User: The target is the pyocin activator protein PrtN from Alteromonadaceae.

Target sequence: MENITLSLLANFGSVIIPFKDIVDKYFNISFDTAVSQAKAGYISLDIFRLTNRQKAPYLVHVDDLSQLLQSKRQEASDNLYELTSTL

Starting antibody Fv, numbered sequentially along each chain: VH: EVQLQQSGPELVKPGASVKMSCKASGYTPRGPFMHWVKQKPGQGLEWIGYINLINGATKYNEKFKGKATLTSDKSSSTAYMELSSLTSEDSAVYYCARGLPLLYWGQGTLVTVSA VL: DIVMTQSPATLSVTPGDRVSLSCRASQSVGNRLHWYRQKSHESPRLLIKYVFERESGIPSRFSGSGSGSDFTLSINSVEPEDVGVYYCQNNSPTQTTFGSGTKLEIK

Folding the sequences together gives this model.
């Protein structure tokens, strides 16, 4: 957990990361789609804005991104184990 | 989508055995395991074990070794659990469940052991 | 064997309250910690997998936190439909253990 968070801090340069930068780096969908999916809970990241202004950027805390990545990694590892149990 | 249909409720006498079924339908490429879970009335969930529907291999919670026997019929995509030497402590709802973690659950089979 | 202890055993709340449900494992379970809700007369429903990840269709008012052996399910604004018993679960390739459960009631 800590090492992944440090790597994300080095890569993004901030504890609070614009959601657009995360979408551009890790997701193959449009930004508007990603915002809709995050609001609907299909992307497990809590996005937020610092103001109510229409153009305020959506933001993500680096810890939340780190947690999602670790959860996805563990899930992939478990899925591989189950798959190899049928071979 | 995956659906798990369990056999109906059973009313049985102490000392008897009961065999219930769980039929899987739909498609899942991710895992061969069918899990079984016990829930006594008003109580929590207790894992019994699993069976690998492809090769028949089983794993049991030590508490249920000798009580539960898991089998399957690959041709009908049906898993079975047999409970032997029934006592009142075996009165419960028994679920089959599938997935990693357990995403798909059957509706449960109520077993009532009564003299 | 791993023992999963949940607290409180029963939690009575008013709609709109923020609540936290605790799950403690007797030893580290890594991120293999999942949360279920069981409504009366229904099968359990998966809410959150791998500590943090909401299952498809689960409202964002549900969130998970924790690591290792100490985990929390949070509901930031309880709704009447949230009544039920909540279970944490650890699973591994060789064993599965459910927690003791927390019953959530509306006053």

All structures and binding outcomes here are predicted rather than measured.

Trial 1 is VL R54H in CDR-L2. The arginine has a salt bridge with target D46 and a backbone hydrogen bond with S44. What happens?

Advisor: Predicted affinity is essentially unchanged, so the parent sequence stays. H54 loses both interactions and only grazes target G41, while several contacts shift elsewhere. This suggests that the salt bridge is dispensable.

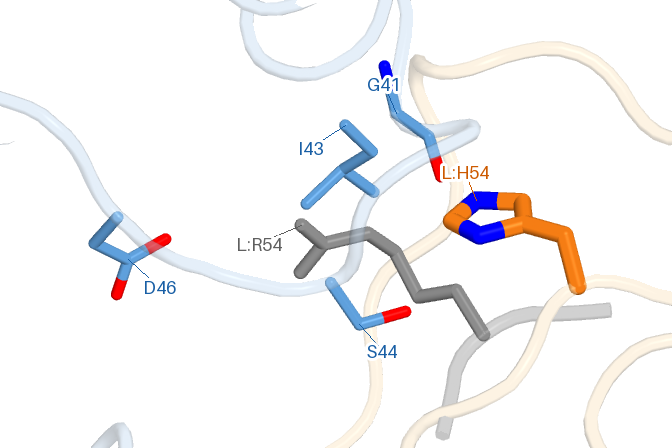
VL R54H, with the old side chain in gray, the new one in orange, and target G41, S44 and D46 in blue. Each close-up shows one of several predicted models, with close polar atoms joined by dashes; the text follows the consensus of the predictions, so the two can differ.

User: Trial 2 replaces the same arginine with VL R54K. Does keeping a positive charge near target D46 matter?

Advisor: It ranks about level with the parent sequence and is not kept. K54 rests against target G41 without bridging to D46. With histidine and lysine both tolerated, this position seems undemanding.

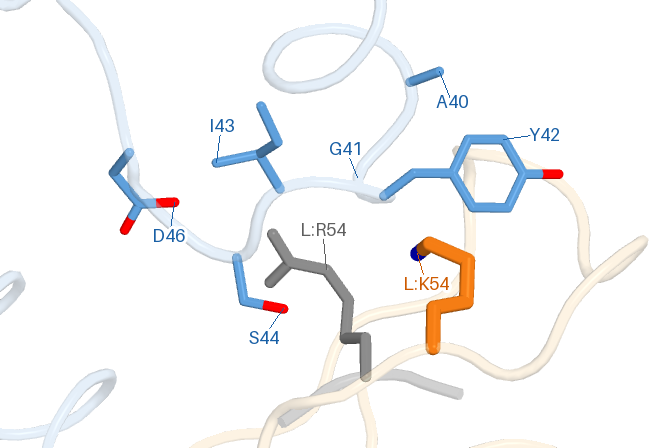
VL R54K beside target G41, S44 and D46.

User: Trial 3 is VH R30N + VH N55Q + VL Y50H. VH R30 brushes target N79 and E82, and VH N55 brushes S85. VL Y50 lies against target S71, Q74, E75 and D78, hydrogen bonding to D78. How does this fare?

Advisor: Predicted affinity decreases, and the mutations are dropped. No reliable binding pose emerges, so the new contacts are unknown. Losing the well-connected tyrosine is the likeliest cause, though the trial does not isolate it.

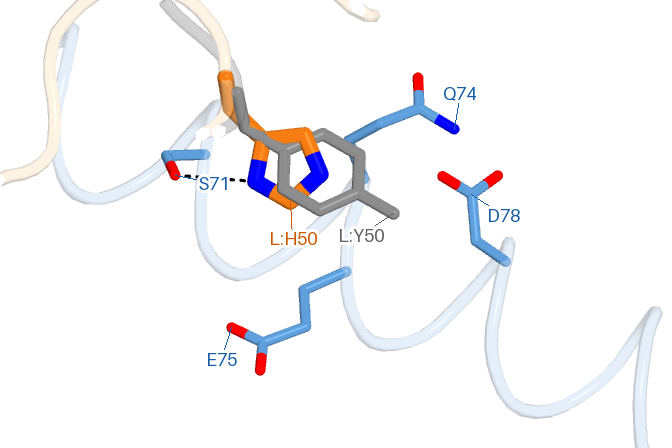
VL Y50H with target S71, Q74, E75 and D78.

User: Trial 4 is VH I54Y in CDR-H2, where isoleucine just reaches target T86. What does a ring do there?

Advisor: The predicted effect is neutral, and I54 remains. The tyrosine packs against target T86, and VH F33 picks up target Y81, but the extra contact apparently adds little.

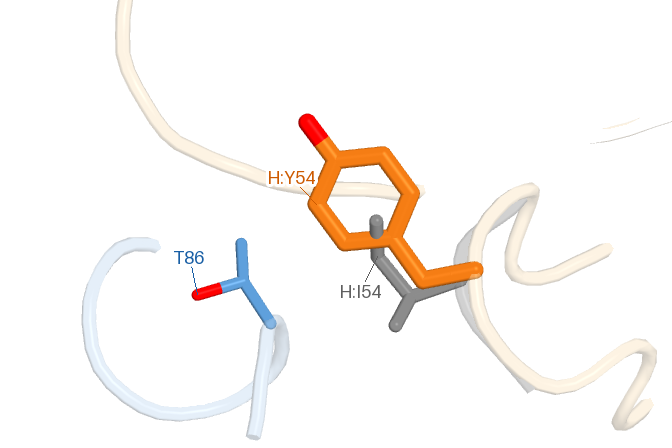
VH I54Y near target T86, with the old binder laid onto the new pose.

User: Trial 5 is VH N52T in the same loop. The asparagine hydrogen bonds to the backbone of target S85. What is the result?

Advisor: It ranks higher and becomes the parent sequence. T52 only grazes target T86, and VH F33 moves its packing from target S85 to T86. VL E53 gains contact with target L68 but loses its hydrogen bond to S71. A compact, branched residue may let the loop settle better, although the contacts offer no clear explanation.

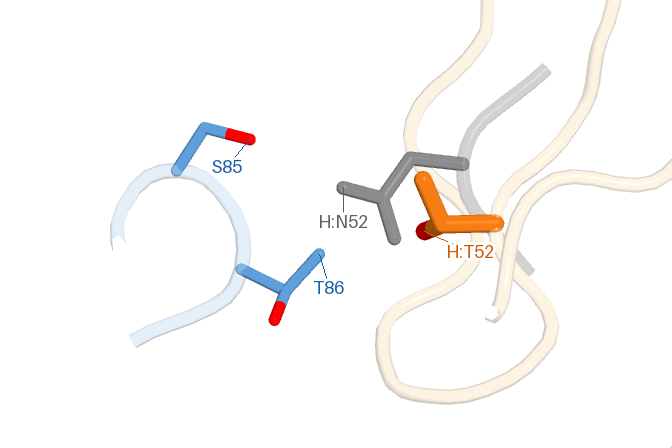
VH N52T beside target S85 and T86.

User: Trial 6 is VL Y50S in CDR-L2. The tyrosine covers target S71, Q74, E75 and D78, with a hydrogen bond to D78 and a backbone one with S71. What follows?

Advisor: This is predicted to weaken binding greatly, so Y50 stays. The variant has no dependable pose. Serine offers a hydroxyl but cannot span successive helical turns, which suggests that the tyrosine's bulk and reach anchor the interface.

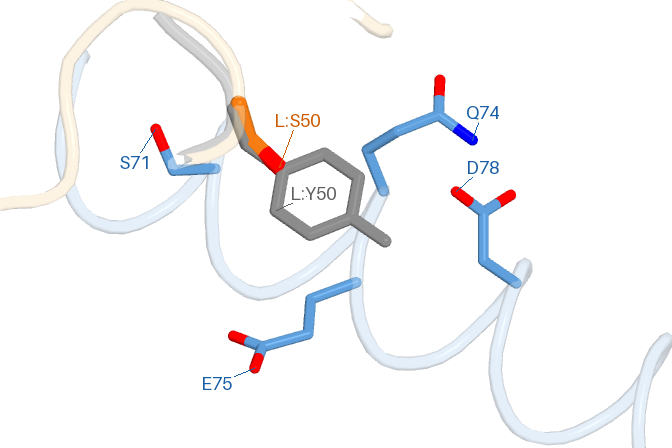
VL Y50S laid onto the earlier design's pose, with target S71, Q74, E75 and D78.

User: Trial 7 is VH P32Y + VL N31Y + VL E53Q. VH P32 rests on target T86, and VL N31 lightly touches Q70 and Q74. VL E53 contacts target L68 and forms a salt bridge with K72, but sits near the like-charged E75. How does the set rank?

Advisor: It ranks higher, and all three mutations enter the parent sequence. VH Y32 packs against target E82. VL Y31 lies along target Q70, S71 and Q74, hydrogen bonding to Q70, while VL Q53 hydrogen bonds to target S71, K72 and E75. VL R54 loses its salt bridge. Relief of charge repulsion and broader coverage of the helix are both plausible reasons, but no single mutation can take the credit.

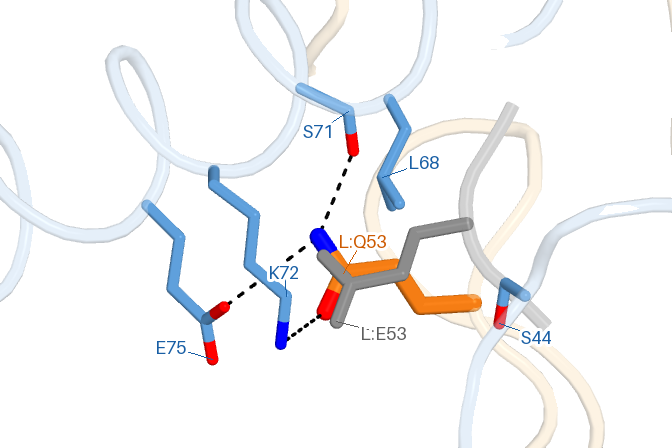
VL E53Q among target L68, S71, K72 and E75.

User: Trial 8 is VL F52L in CDR-L2, where phenylalanine lies against target Q67 and S71. What changes?

Advisor: Predicted affinity increases, and L52 is carried forward. It keeps both contacts, adds target L68 and makes a backbone hydrogen bond with S44. Elsewhere, VH Y32 leaves target E82, and VL Y31 loses its hydrogen bond to Q70. The smaller, branched leucine probably fits beside the hydrophobic L68 better than a flat ring does.

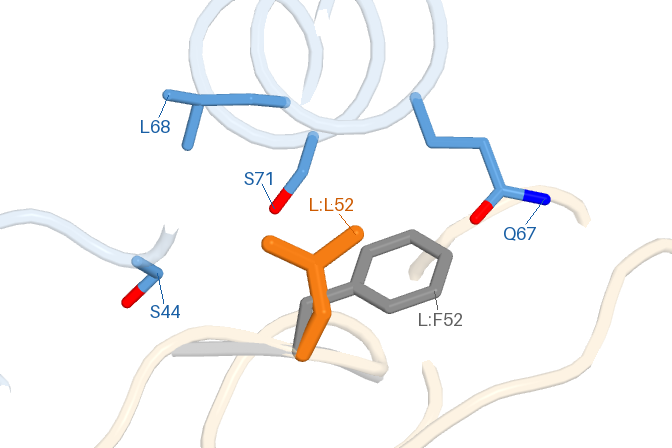
VL F52L with target S44, Q67, L68 and S71.

User: Trial 9 is VH G31E + VH L100H + VL P93V. VH G31 has a backbone hydrogen bond with target T86, VH L100 skims D78, N79 and E82, and VL P93 rests on Y81. What is the effect?

Advisor: The predicted effect is negative, so the parent sequence stands. VH E31 grazes target E82, VH H100 hydrogen bonds to D78, and VL V93 retains Y81. VH F33 loses its packing with target Y81 and its backbone bond with E82, and VH T52 loses T86. An added carboxylate near this acidic stretch may displace CDR-H1, though the other mutations could contribute.

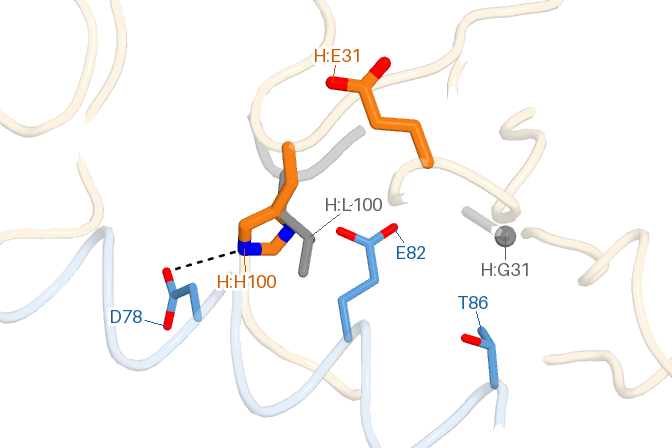
VH L100H and VH G31E with target D78, E82 and T86.

User: Trial 10 is VH N55I in CDR-H2. The asparagine now hydrogen bonds to the backbone of target S85. How does isoleucine compare?

Advisor: It ranks about the same and is not adopted. I55 lies against target T86 and L87, and VH F33 shifts from target S85 to T86. The new packing may offset the lost hydrogen bond.

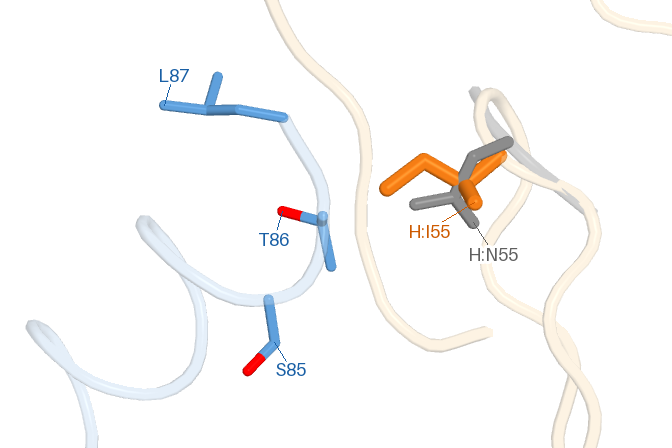
VH N55I beside target S85, T86 and L87.

User: Trial 11 is VH G31Q, replacing the CDR-H1 glycine whose backbone bonds with target T86. What does a side chain do here?

Advisor: Predicted affinity holds steady, and the parent sequence keeps G31. Glutamine trades the hydrogen bond for packing against target L83, so there appears to be room for a long neutral residue.

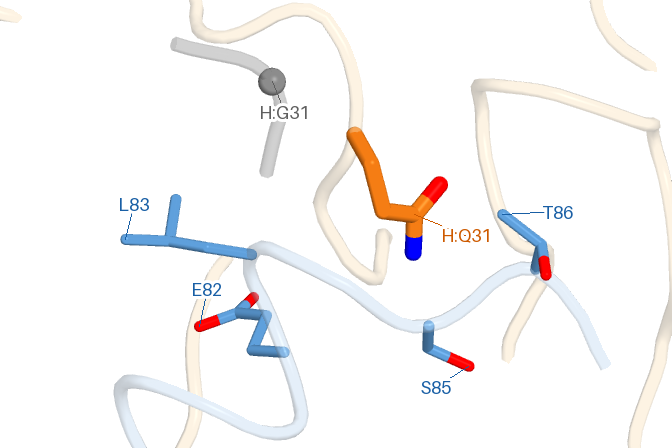
VH G31Q with target E82, L83, S85 and T86.

User: Trial 12 is VH T52V. The threonine currently packs against target T86. Does its hydroxyl matter?

Advisor: The mutation is expected to leave affinity much as it is, so T52 stays. Valine just brushes target S85, and VH F33 loses its backbone bond with target E82. The compact shape that threonine and valine share may count for more than the hydroxyl.

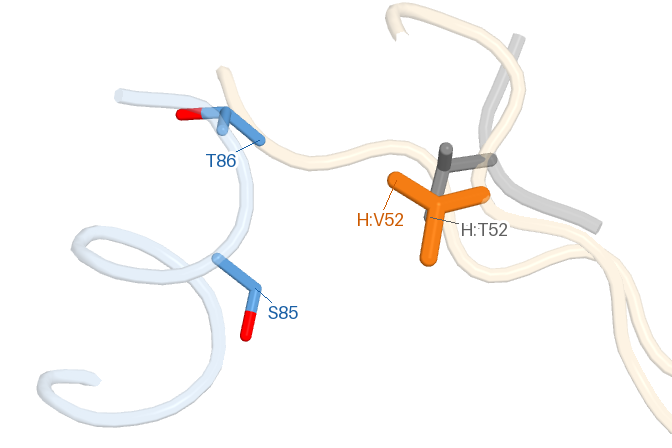
VH T52V near target S85 and T86.

User: Trial 13 is VL P93L in CDR-L3, where proline sits against target Y81. How does it do?

Advisor: Its rank hardly moves, and it is not carried forward. Leucine keeps target Y81 and also reaches D78, while VH Y32 regains target E82. A nonpolar contact with a charged aspartate probably offers little.

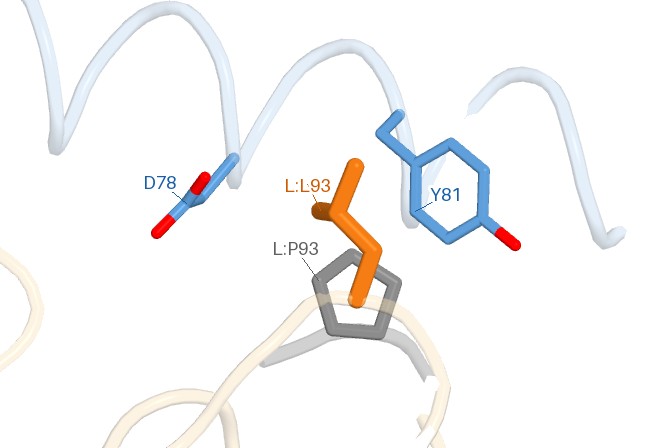
VL P93L beside target D78 and Y81.

User: Trial 14 is VH R30D + VH T52V + VH L100S. R30 rests on target L83 and T52 on target T86, while L100 in CDR-H3 skims target D78, N79 and E82. What is predicted?

Advisor: The predicted effect is neutral, leaving the parent sequence as it is. VH D30 has no stable contact, VH V52 grazes target T86, and VH S100 grazes N79 and E82. VH F33 again loses its backbone bond with target E82. Unless their effects cancel, these mutations seem to remove nothing essential.

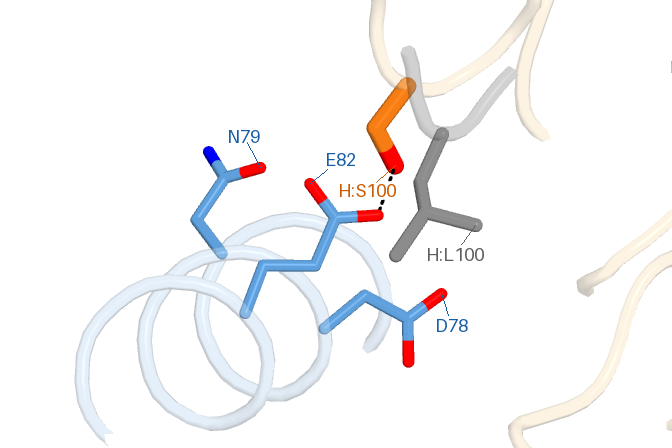
VH L100S with target D78, N79 and E82.

User: Trial 15 is VH L100Y + VL Y31N + VL Y50F. VH L100 has those same light contacts, and VL Y31 covers target Q67, Q70, S71 and Q74. VL Y50 lies on target Q74, E75 and D78, with its hydrogen bonds to D78 and S71. Where does this rank?

Advisor: It ranks far lower and is discarded, with no trustworthy pose to inspect. Phenylalanine lacks the hydroxyl for bonding to target D78, asparagine offers less surface than tyrosine, and a ring at VH 100 may crowd the interface. Any of these could be responsible.

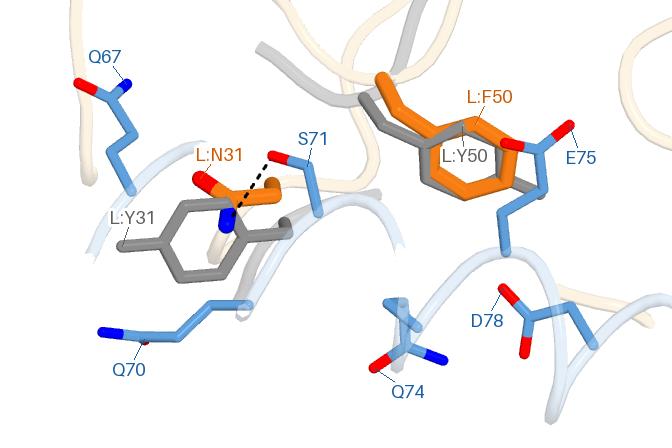
VL Y50F and VL Y31N along target Q67, Q70, S71, Q74, E75 and D78.

User: Trial 16 is VH G31L + VH L100Y + VL Y31L. VH G31 bonds with target T86, VH L100 skims D78, N79 and E82, and VL Y31 spans the helix from Q67 to Q74. What happens?

Advisor: The combination is expected to reduce affinity sharply and is not kept. The binder shifts position: VH L31 grazes target Q74, VH Y100 meets S71, and VL L31 just reaches Y42. VH F33 loses its packing with target Y81 and its backbone bond with E82. This trial and the previous one both add VH Y100 and remove VL Y31, which casts suspicion on those changes without separating them.

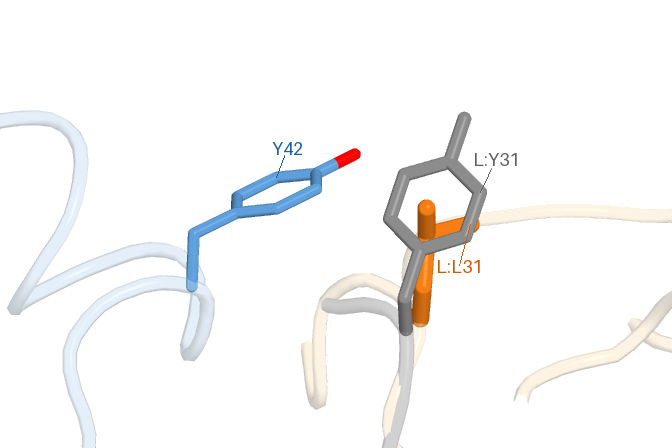
VL Y31L near target Y42, with the old binder laid onto the new pose.

User: Trial 17 is VH R30L in CDR-H1, where arginine leans on target L83. How does leucine fare?

Advisor: Predicted affinity is about the same, so R30 remains. L30 makes no lasting target contact, VL Y31 regains its hydrogen bond to target Q70, and VH T52 loses T86. The contact with target L83 appears optional.

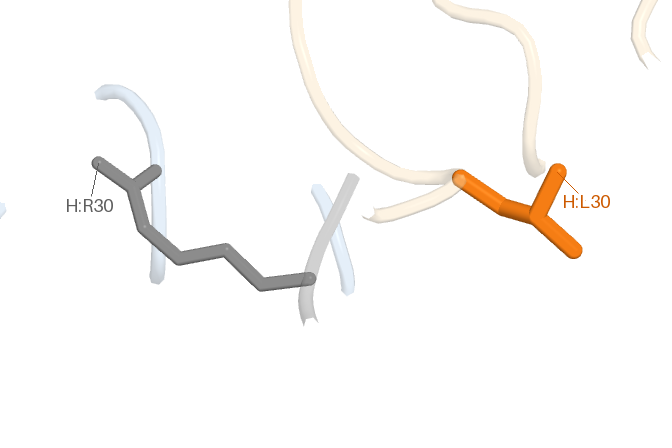
VH R30L, with the old binder laid onto the new pose and no target residue close enough to draw.

User: Which design is best overall?

Advisor: The parent sequence from trial 8, carrying VH P32Y + VH N52T + VL N31Y + VL F52L + VL E53Q. It ranks far higher than the start, and its interface is predicted with moderate confidence.

Its sequence: VH: EVQLQQSGPELVKPGASVKMSCKASGYTPRGYFMHWVKQKPGQGLEWIGYITLINGATKYNEKFKGKATLTSDKSSSTAYMELSSLTSEDSAVYYCARGLPLLYWGQGTLVTVSA VL: DIVMTQSPATLSVTPGDRVSLSCRASQSVGYRLHWYRQKSHESPRLLIKYVLQRESGIPSRFSGSGSGSDFTLSINSVEPEDVGVYYCQNNSPTQTTFGSGTKLEIK

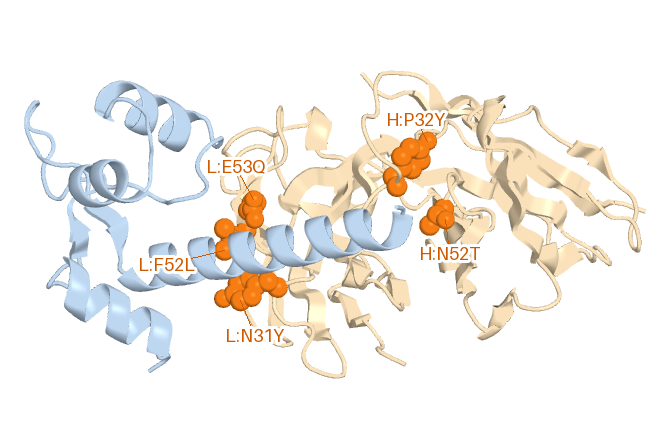
The whole final complex, with the target in pale blue, the binder in pale orange and the side chains that differ from the start as orange spheres.

User: What does this target want from a binder?

Advisor: The predictions favor close VL coverage of the target helix from Q67 to D78. The clearest preferences are tyrosine at VL 50, spanning the helix and bonding to target D78, and leucine over phenylalanine at VL 52, beside target L68. Tyrosine at VL 31 and a neutral, hydrogen-bonding glutamine at VL 53 are supported as part of a group. The basic VL R32 and VL K49 pair with target D78 and E75, though neither is tested by mutation.

In VH, the aromatic F33, also untested, covers target Y81, E82 and S85, and position 52 favors a small branched residue such as threonine or valine. VH 30, 54 and 55 and VL 54 and 93 accept the single mutations tried without predicted gain.

The predictions argue against shrinking VL Y50 and, less certainly, against removing VL Y31, placing an acid at VH 31 or putting a bulky ring at VH 100.